# Swaps in a minibinder against ClpS

The target is the ATP-dependent Clp protease adapter protein ClpS from an unclassified Alkalinema.

Target sequence: MAVETIEQRSTSRQLAPKYRVLLYNDPFNTMEYVVQTLMHTVPSLTQPQAVSIMMEAHTNGQALVITCALEPAEFYSEMLKQHGLESTIEPDN

Starting binder, the first template: MSMKALVDQFERDHGDNRRLMREAREVQAEHARGMAPLEAAHKATGSSMTISEIVREMDKVFAKHKAKIMRIVERAKRES

The predicted pose of the binder on its target:
């Protein structure tokens, strides 16, 4: 009995589930605090990236912080909330 | 951190006061004009401002205009 394995179908390869970490606009924290918190919480962000994320949240009401696996996404979002920022995660479709 | 959110909240609470609503929208427009060059400086290569300076100036512009909105809120409460 021949069994076709998932390993042989690279065009149908299983995508690891990814999650978008979102930051929302917030009228209570300074922009400087938001930038510093982003960089502390998400170490892969550079200062210019953190500023651009903060500005997008300011302008559009929300911004994408990072796309990553579920467990890191939950961690980042929870740490942002612990620091008084509004954040959620959602599946990356 | 958004002037739009502050003014939208004012509209929900006091939007029938048309004079104060106009004043709040004027403050919103003033804030946007103050922010525009700072946003441009962030996007520009070779800007004379550091990123930290830009963010601090944005905070100053926002704080100034938030204070104006809060004074309008106080006036609205006295008139209601």
């Amino acid at each position: 009995m021949a069994v076709e394995t998932i390993e042989q179908r690279s065009t149908s390869r299983q995508l690891a589930p990814k999650y978008r970490v979102l930051l929302y606009n917030d009228p209570f924290n300074t922009m400087e605090y938001v930038v510093q918190t982003l960089m502390h919480t998400v170490p892969s962000l550079t200062q210019p990236q953190a500023v651009s994320i903060m500005m997008e949240a300011h302008t559009n009401g929300q911004a994408l912080v990072i796309t990553c696996a579920l467990e890191p996404a939950e961690f980042y979002s929870e740490m942002l909330k612990q620091h008084g920022l509004e954040s959620t995660i959602e599946p990356d479709n | 951190m958004s002037m739009k959110a502050l003014v939208d909240q004012f509209e929900r609470d006091h939007g029938d006061n048309r004079r104060l609503m106009r004043e709040a929208r004027e403050v919103q427009a003033e804030h946007a004009r103050g922010m525009a060059p700072l946003e441009a400086a962030h996007k520009a290569t070779g800007s004379s401002m550091t990123i930290s300076e830009i963010v601090r100036e944005m905070d100053k512009v926002f704080a100034k205009h938030k204070a104006k909105i809060m004074r309008i809120v106080e006036r609205a409460k006295r008139e209601s």

Every structure and binding effect described here is a computed prediction, not a measurement.

## D59W

Binder Asp59, in helix 3, touches target Thr30 and Met31 and hydrogen-bonds to the backbone of Met31 and Glu32. Would the binder bind better or worse after D59W?

Far worse, by prediction. No reliable complex emerges. Tryptophan probably cannot replace aspartate as a hydrogen-bond acceptor, and its bulk may crowd the site.

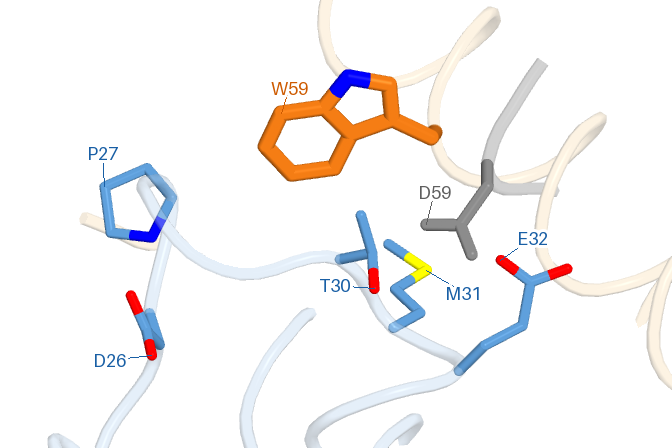
D59W, with the old side chain in gray, the new in orange, and target Asp26, Pro27, Thr30, Met31 and Glu32 in blue. Here and below, any dashes link polar atoms that lie close in one sampled model; a bond that most other predictions lack is treated as absent in the text.

## E39Y and V55A

Binder Glu39, in helix 2, rests on target Met55, while binder Val55, in helix 3, meets target Met31, Glu32 and Val51. What would you expect E39Y with V55A to do to binding?

They are predicted to weaken it greatly. The candidate finds no clear placement. Alanine may leave a hydrophobic gap, though the tyrosine could also be responsible.

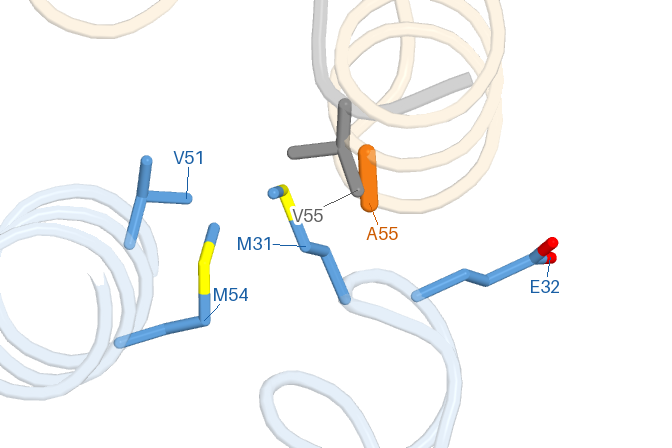
V55A beside target Met31, Glu32, Val51 and Met54.

## E39M and H42F

Consider E39M with H42F in helix 2. Binder Glu39 touches target Met55; binder His42 lies against target Pro48, Val51 and Met55 and hydrogen-bonds to target Ser52. Does the pair raise, lower or preserve binding?

It sharply lowers predicted binding. There is no dependable structure to explain why. Both swaps remove polar groups, and their effects cannot be separated here.

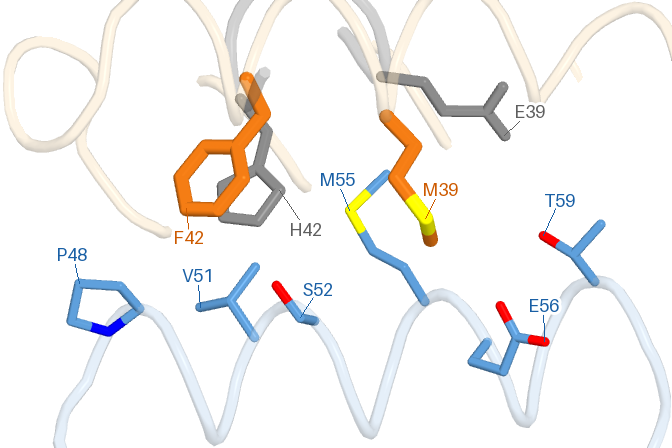
H42F and E39M near target Pro48, Val51, Ser52 and Met55.

## D59N

Binder Asp59 bonds to the target backbone but sits near the like charge of target Glu32. Is binding lost with D59N?

Yes, predicted binding declines steeply. The complex becomes uncertain although asparagine is similar in size. Together with D59W, this suggests that the carboxylate's hold on the backbone outweighs any repulsion from target Glu32.

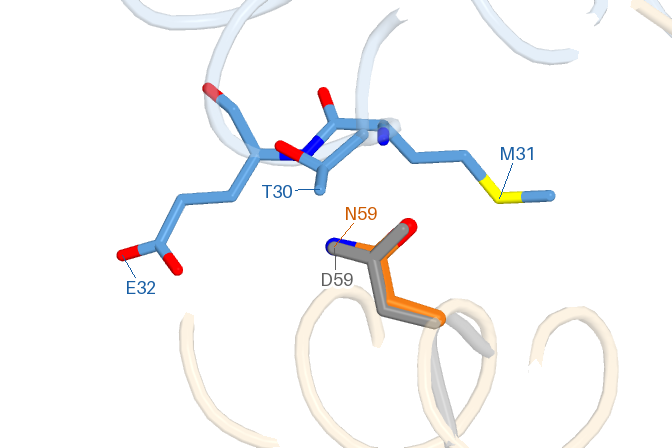
D59N laid onto the template's pose, with target Thr30, Met31 and Glu32.

## L6E and M35L

Binder Leu6, in helix 1, has no consistent target contact, and binder Met35, in helix 2, only grazes target Met31 and His58. Would binding be better or worse after L6E and M35L?

Much worse, the prediction says. No convincing arrangement appears, and the old contacts do not explain the loss. A charge replacing leucine might disturb the binder's own fold.

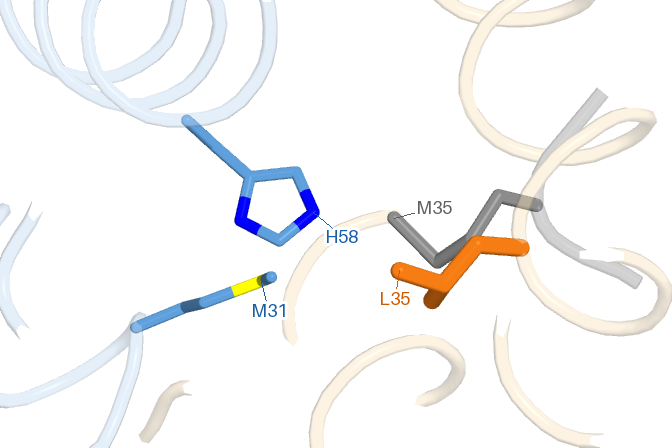
M35L near target Met31 and His58.

## M58S

Binder Met58, in helix 3, nestles against target Met31 and Met55. What, if anything, should M58S do to binding strength?

It is expected to weaken binding severely. The candidate has no settled position on the target. Small, polar serine probably cannot fill the space between these methionines.

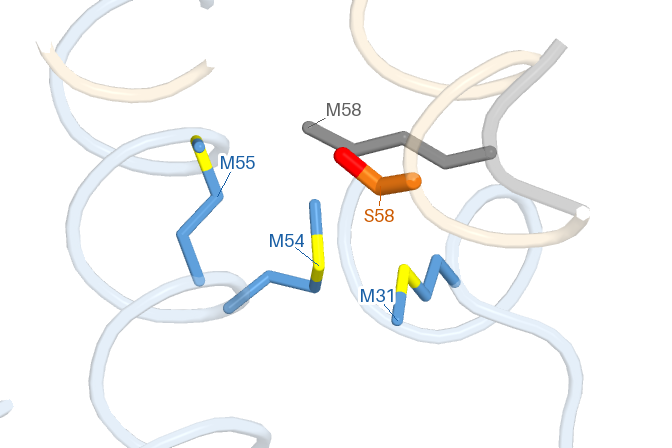
M58S beside target Met31, Met54 and Met55.

## M58Y

Consider M58Y, which puts a ring where binder Met58 meets target Met31 and Met55. Does it raise, lower or preserve binding?

It lowers computed binding greatly. Again no trustworthy complex forms. Since both shrinking and enlarging this side chain fare badly, the site seems to need a particular shape.

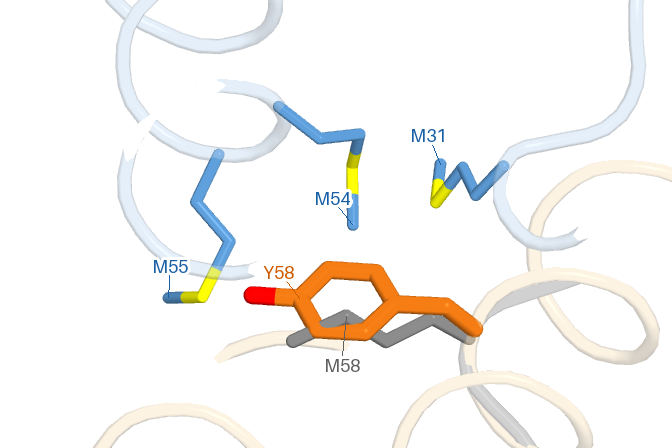
M58Y laid onto the template's pose, with target Met31, Met54 and Met55.

## V55A and R56K

In helix 3, binder Val55 contacts target Met31, Glu32 and Val51, and binder Arg56 brushes that same glutamate. Is binding lost with V55A and R56K?

Yes, modelled binding falls a long way. The bound arrangement is unresolved. V55A has now appeared in two poor candidates, which casts suspicion on it, although neither tests it alone.

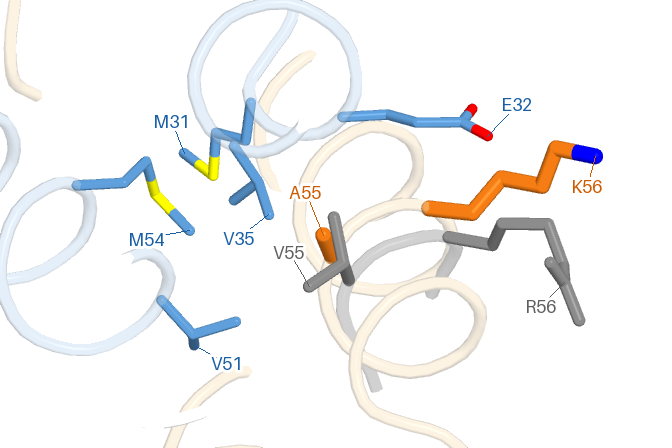
V55A and R56K near target Met31, Glu32 and Val51.

## M58I and F62L

Binder Met58 touches target Met31 and Met55, and binder Phe62, a turn along helix 3, touches target Met31 and His58. Would the binder bind better or worse after M58I and F62L?

Far worse, as modelled. No credible interface remains to inspect. A branched residue and the loss of a ring may together leave target Met31 poorly covered.

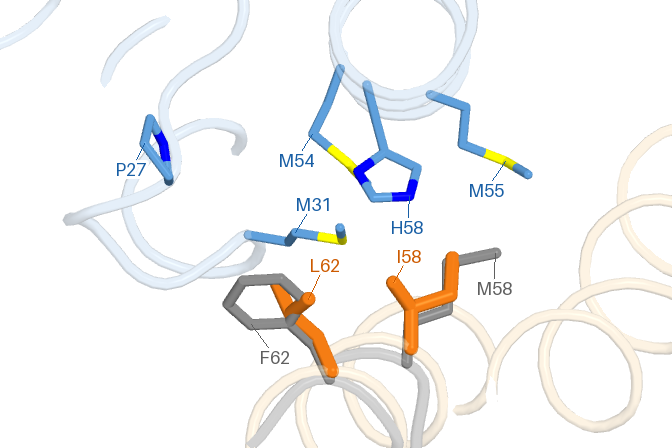
M58I and F62L near target Pro27, Met31, Met55 and His58.

## M58L

Leucine is hydrophobic and about the size of binder Met58, which spans target Met31 and Met55. What would you expect from M58L?

Weaker binding is predicted, though the loss is smaller than with serine or tyrosine. Binder Leu58 still reaches both methionines, so the contacts alone do not explain it. An unbranched, flexible chain may simply fit more snugly.

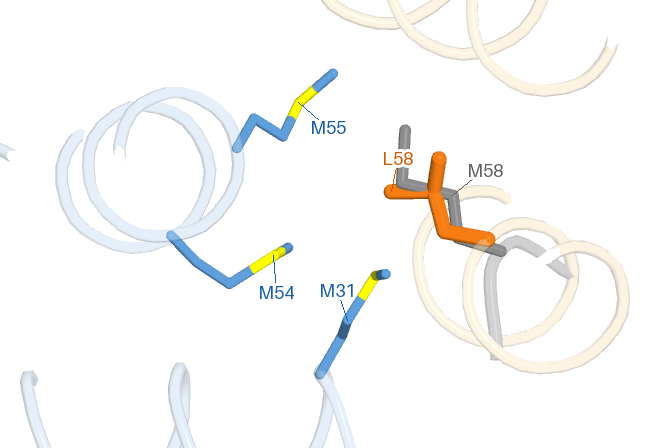
M58L beside target Met31, Met54 and Met55.

## M35Y and I51V

Consider M35Y with I51V. Binder Met35 skims target Met31 and His58, while binder Ile51, in helix 3, sits against target Gln47, Pro48 and Val51. Is binding raised, lowered or preserved?

Predicted binding is roughly preserved, and the starting design remains the template. Binder Tyr35 leans on target His58, but binder Val51 no longer reaches target Pro48, and binder Phe62 loses target Met31. The gain and losses may cancel.

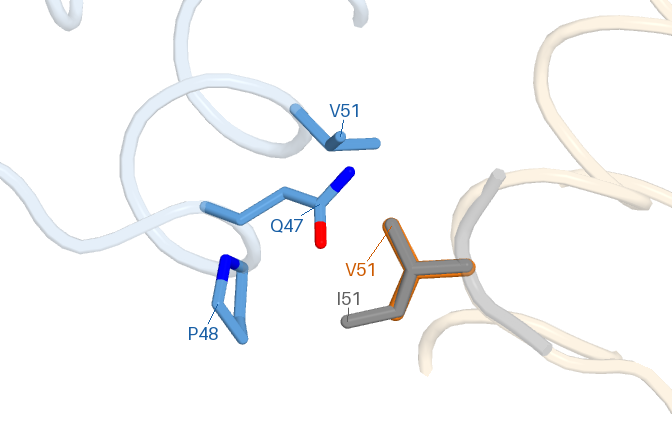
I51V beside target Gln47, Pro48 and Val51.

## S2G and H42F

Binder Ser2, in the N-terminal loop, touches target Asn25. Binder His42 contacts target Pro48, Val51 and Met55 and hydrogen-bonds to target Ser52. Is binding lost with S2G and H42F?

No, a large gain is predicted, and this candidate becomes the template. Binder Gly2 makes a backbone-to-backbone hydrogen bond with target Asp26. Binder Phe42 gives up histidine's hydrogen bond but covers the same residues. Binder Met1 also picks up target Asn25, while binder Ile51 loses target Val51.

Glycine may let the loop approach more easily, and phenylalanine plausibly suits a mostly hydrophobic patch. Neither swap is isolated, and H42F fared badly alongside E39M, so the credit belongs to the pair.

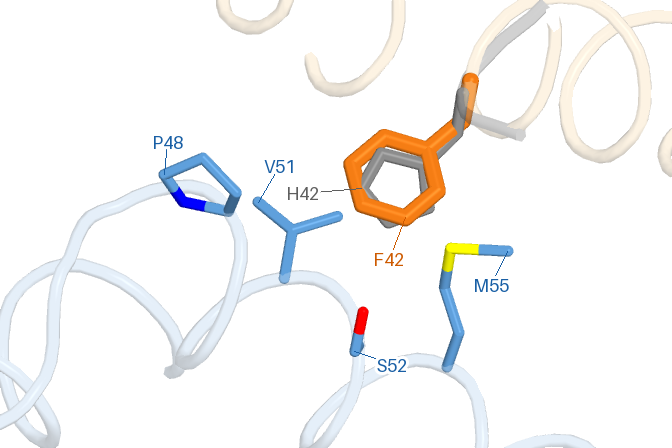
H42F beside target Pro48, Val51, Ser52 and Met55.

## A5Q

Binder Ala5, in helix 1, hardly reaches target Asn25. Would the binder bind better or worse after A5Q?

Better, by prediction, and the swap joins the template. Binder Gln5 lies against target Asn25 and hydrogen-bonds to it, while binder Met1 stops resting on target Asn25 and Ala57. The longer side chain probably brings its amide within reach of a polar partner.

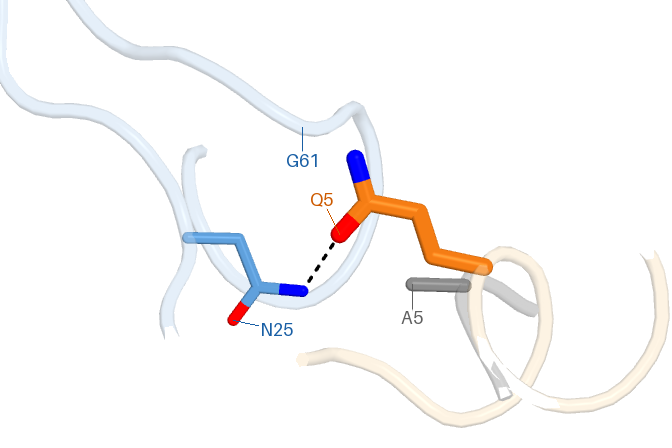
A5Q near target Asn25 and Gly61, with the old binder laid onto the new pose.

## G2E and V55A

In this template, the backbone of binder Gly2 hydrogen-bonds to target Asn25, and binder Val55 meets target Met31, Glu32 and Val51. What should G2E with V55A do to binding?

They are predicted to weaken it drastically. No well-defined complex results. Loss of the valine is again a plausible cause, though glutamate could also restrict the loop or repel target Asp26.

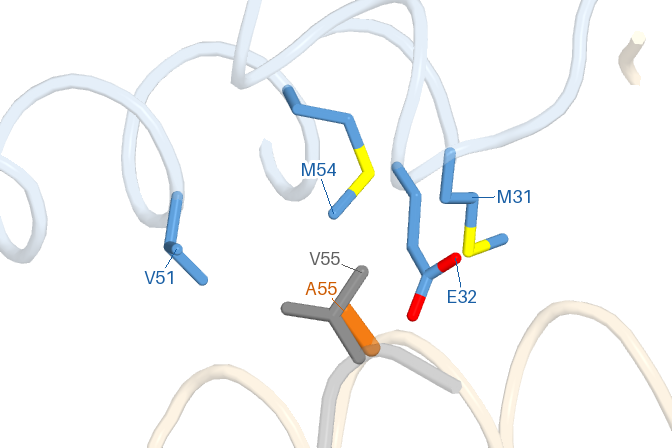
V55A with target Met31, Glu32, Val51 and Met54.

## M1D and M3H

Consider M1D with M3H. Binder Met1 rests on target Pro27 and shares a backbone hydrogen bond with target Asp26; binder Met3, in helix 1, just grazes target His58. Does binding rise, fall or hold?

It falls sharply in the prediction. The candidate cannot be placed with any certainty. Aspartate removes a hydrophobic side chain and brings negative charge near target Asp26, but the histidine may contribute too.

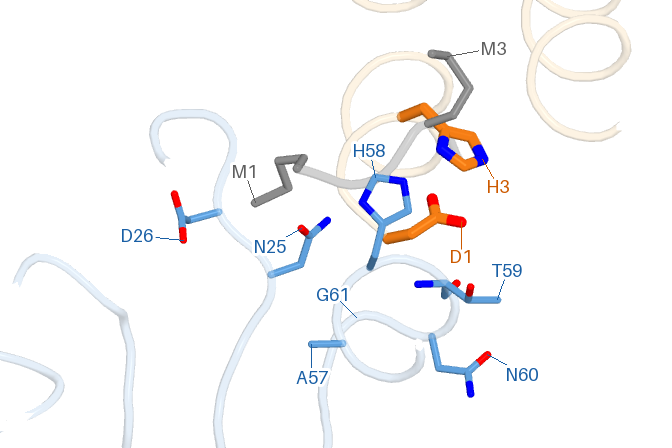
M1D and M3H laid onto the template's pose, near target Asn25, Asp26 and His58.

## Q5S and F62M

Binder Gln5 hydrogen-bonds to target Asn25, and binder Phe62 covers target Met31 and His58. Is binding lost with Q5S and F62M?

No, it is predicted to stay about the same, and the template is unchanged. Binder Ser5 scarcely reaches target Asn25, and binder Met62 keeps only target Met31. A new hydrogen bond from binder His31 to target His58 may compensate.

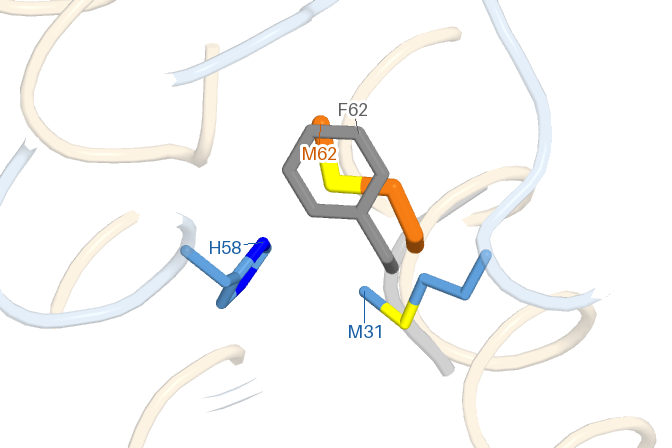
F62M near target Met31 and His58.

## H31Y and F62W

Binder His31, in helix 2, only brushes target His58 in the template, while binder Phe62 contacts target Met31 and His58. Would binding be better or worse after H31Y and F62W?

Better, as computed, and both swaps enter the template. Binder Tyr31 hydrogen-bonds to target His58, and binder Trp62 keeps phenylalanine's partners while adding target Pro27. Binder Met1 loses its backbone bond to target Asp26. The greater reach of the new side chains probably outweighs that loss, though their shares are unknown.

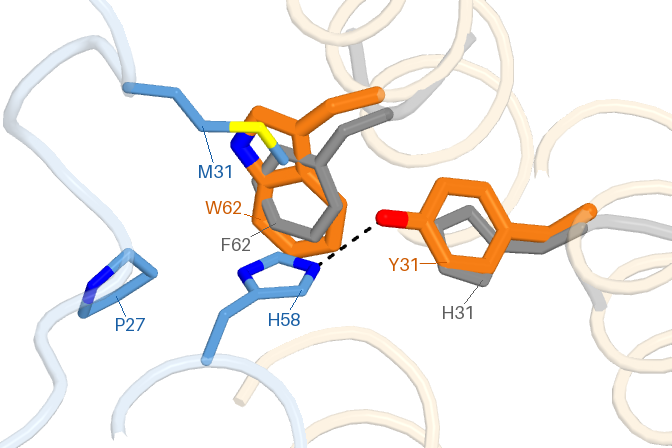
F62W and H31Y beside target Pro27, Met31 and His58.

## M58I

Binder Met58 still lies against target Met31 and Met55. What would you expect M58I alone to do to binding?

It is predicted to weaken it, so the template keeps methionine. Binder Ile58 retains both partners and binder Arg56 settles against target Glu32, but binder Glu39 and Phe42 both lose target Met55. Branching near the backbone may disturb the surrounding fit, in keeping with the loss seen for leucine, which is also branched.

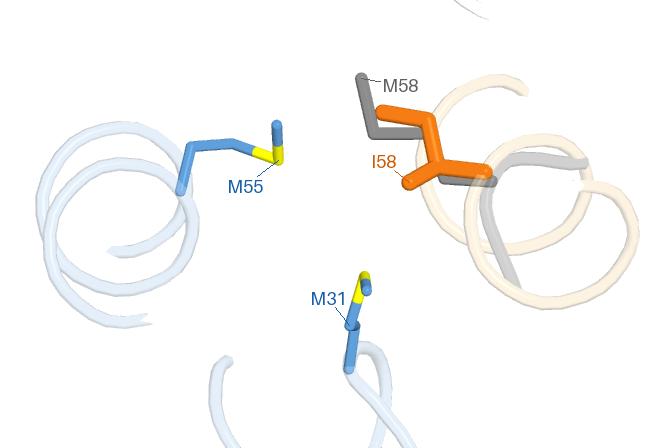
M58I beside target Met31 and Met55.

## What ClpS wants from a binder

The best design carries S2G, A5Q, H31Y, H42F and F62W, and is predicted to bind far better than the start, with a confidently modelled interface.

Final sequence: MGMKQLVDQFERDHGDNRRLMREAREVQAEYARGMAPLEAAFKATGSSMTISEIVREMDKVWAKHKAKIMRIVERAKRES

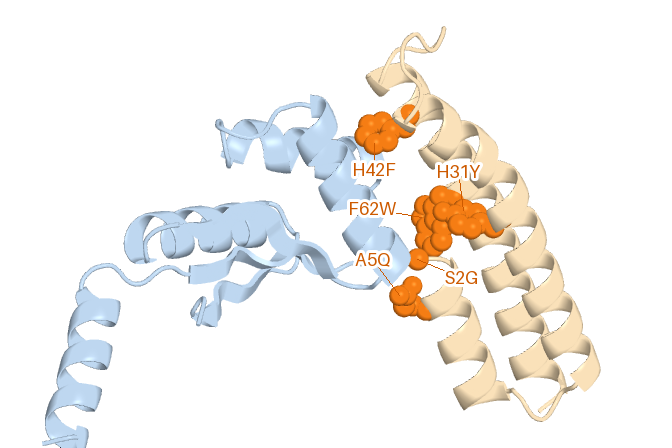
The final complex, with the target pale blue, the binder pale orange, and side chains that differ from the start as orange spheres.

The predictions favor a closely fitted hydrophobic surface over target Met31, Val51 and Met55. On the binder, that means flexible methionine at 58, which beats every replacement tried, and probably valine at 55. Binder Phe42 extends this surface to target Pro48, and binder Trp62 to target Pro27 and His58, though each arrived with a partner swap.

Among polar contacts, they favor binder Asp59 against the backbone of target Met31 and Glu32, despite the nearby like charge. Around the rim, binder Tyr31, Ser52 and Lys66 hydrogen-bond to target His58, Gln47 and the Pro27 backbone respectively, and binder Arg56 forms a salt bridge with target Glu32. Near the target loop from Asn25 to Pro27, they favor binder Met1, Gly2 and Gln5, although Q5S is tolerated alongside F62M.

The predictions argue against replacing binder Asp59, even with asparagine, and against small, aromatic or branched residues at binder position 58. Less certainly, because these swaps came in pairs, they also disfavor alanine at binder position 55 and acidic residues at positions 1, 2 and 6.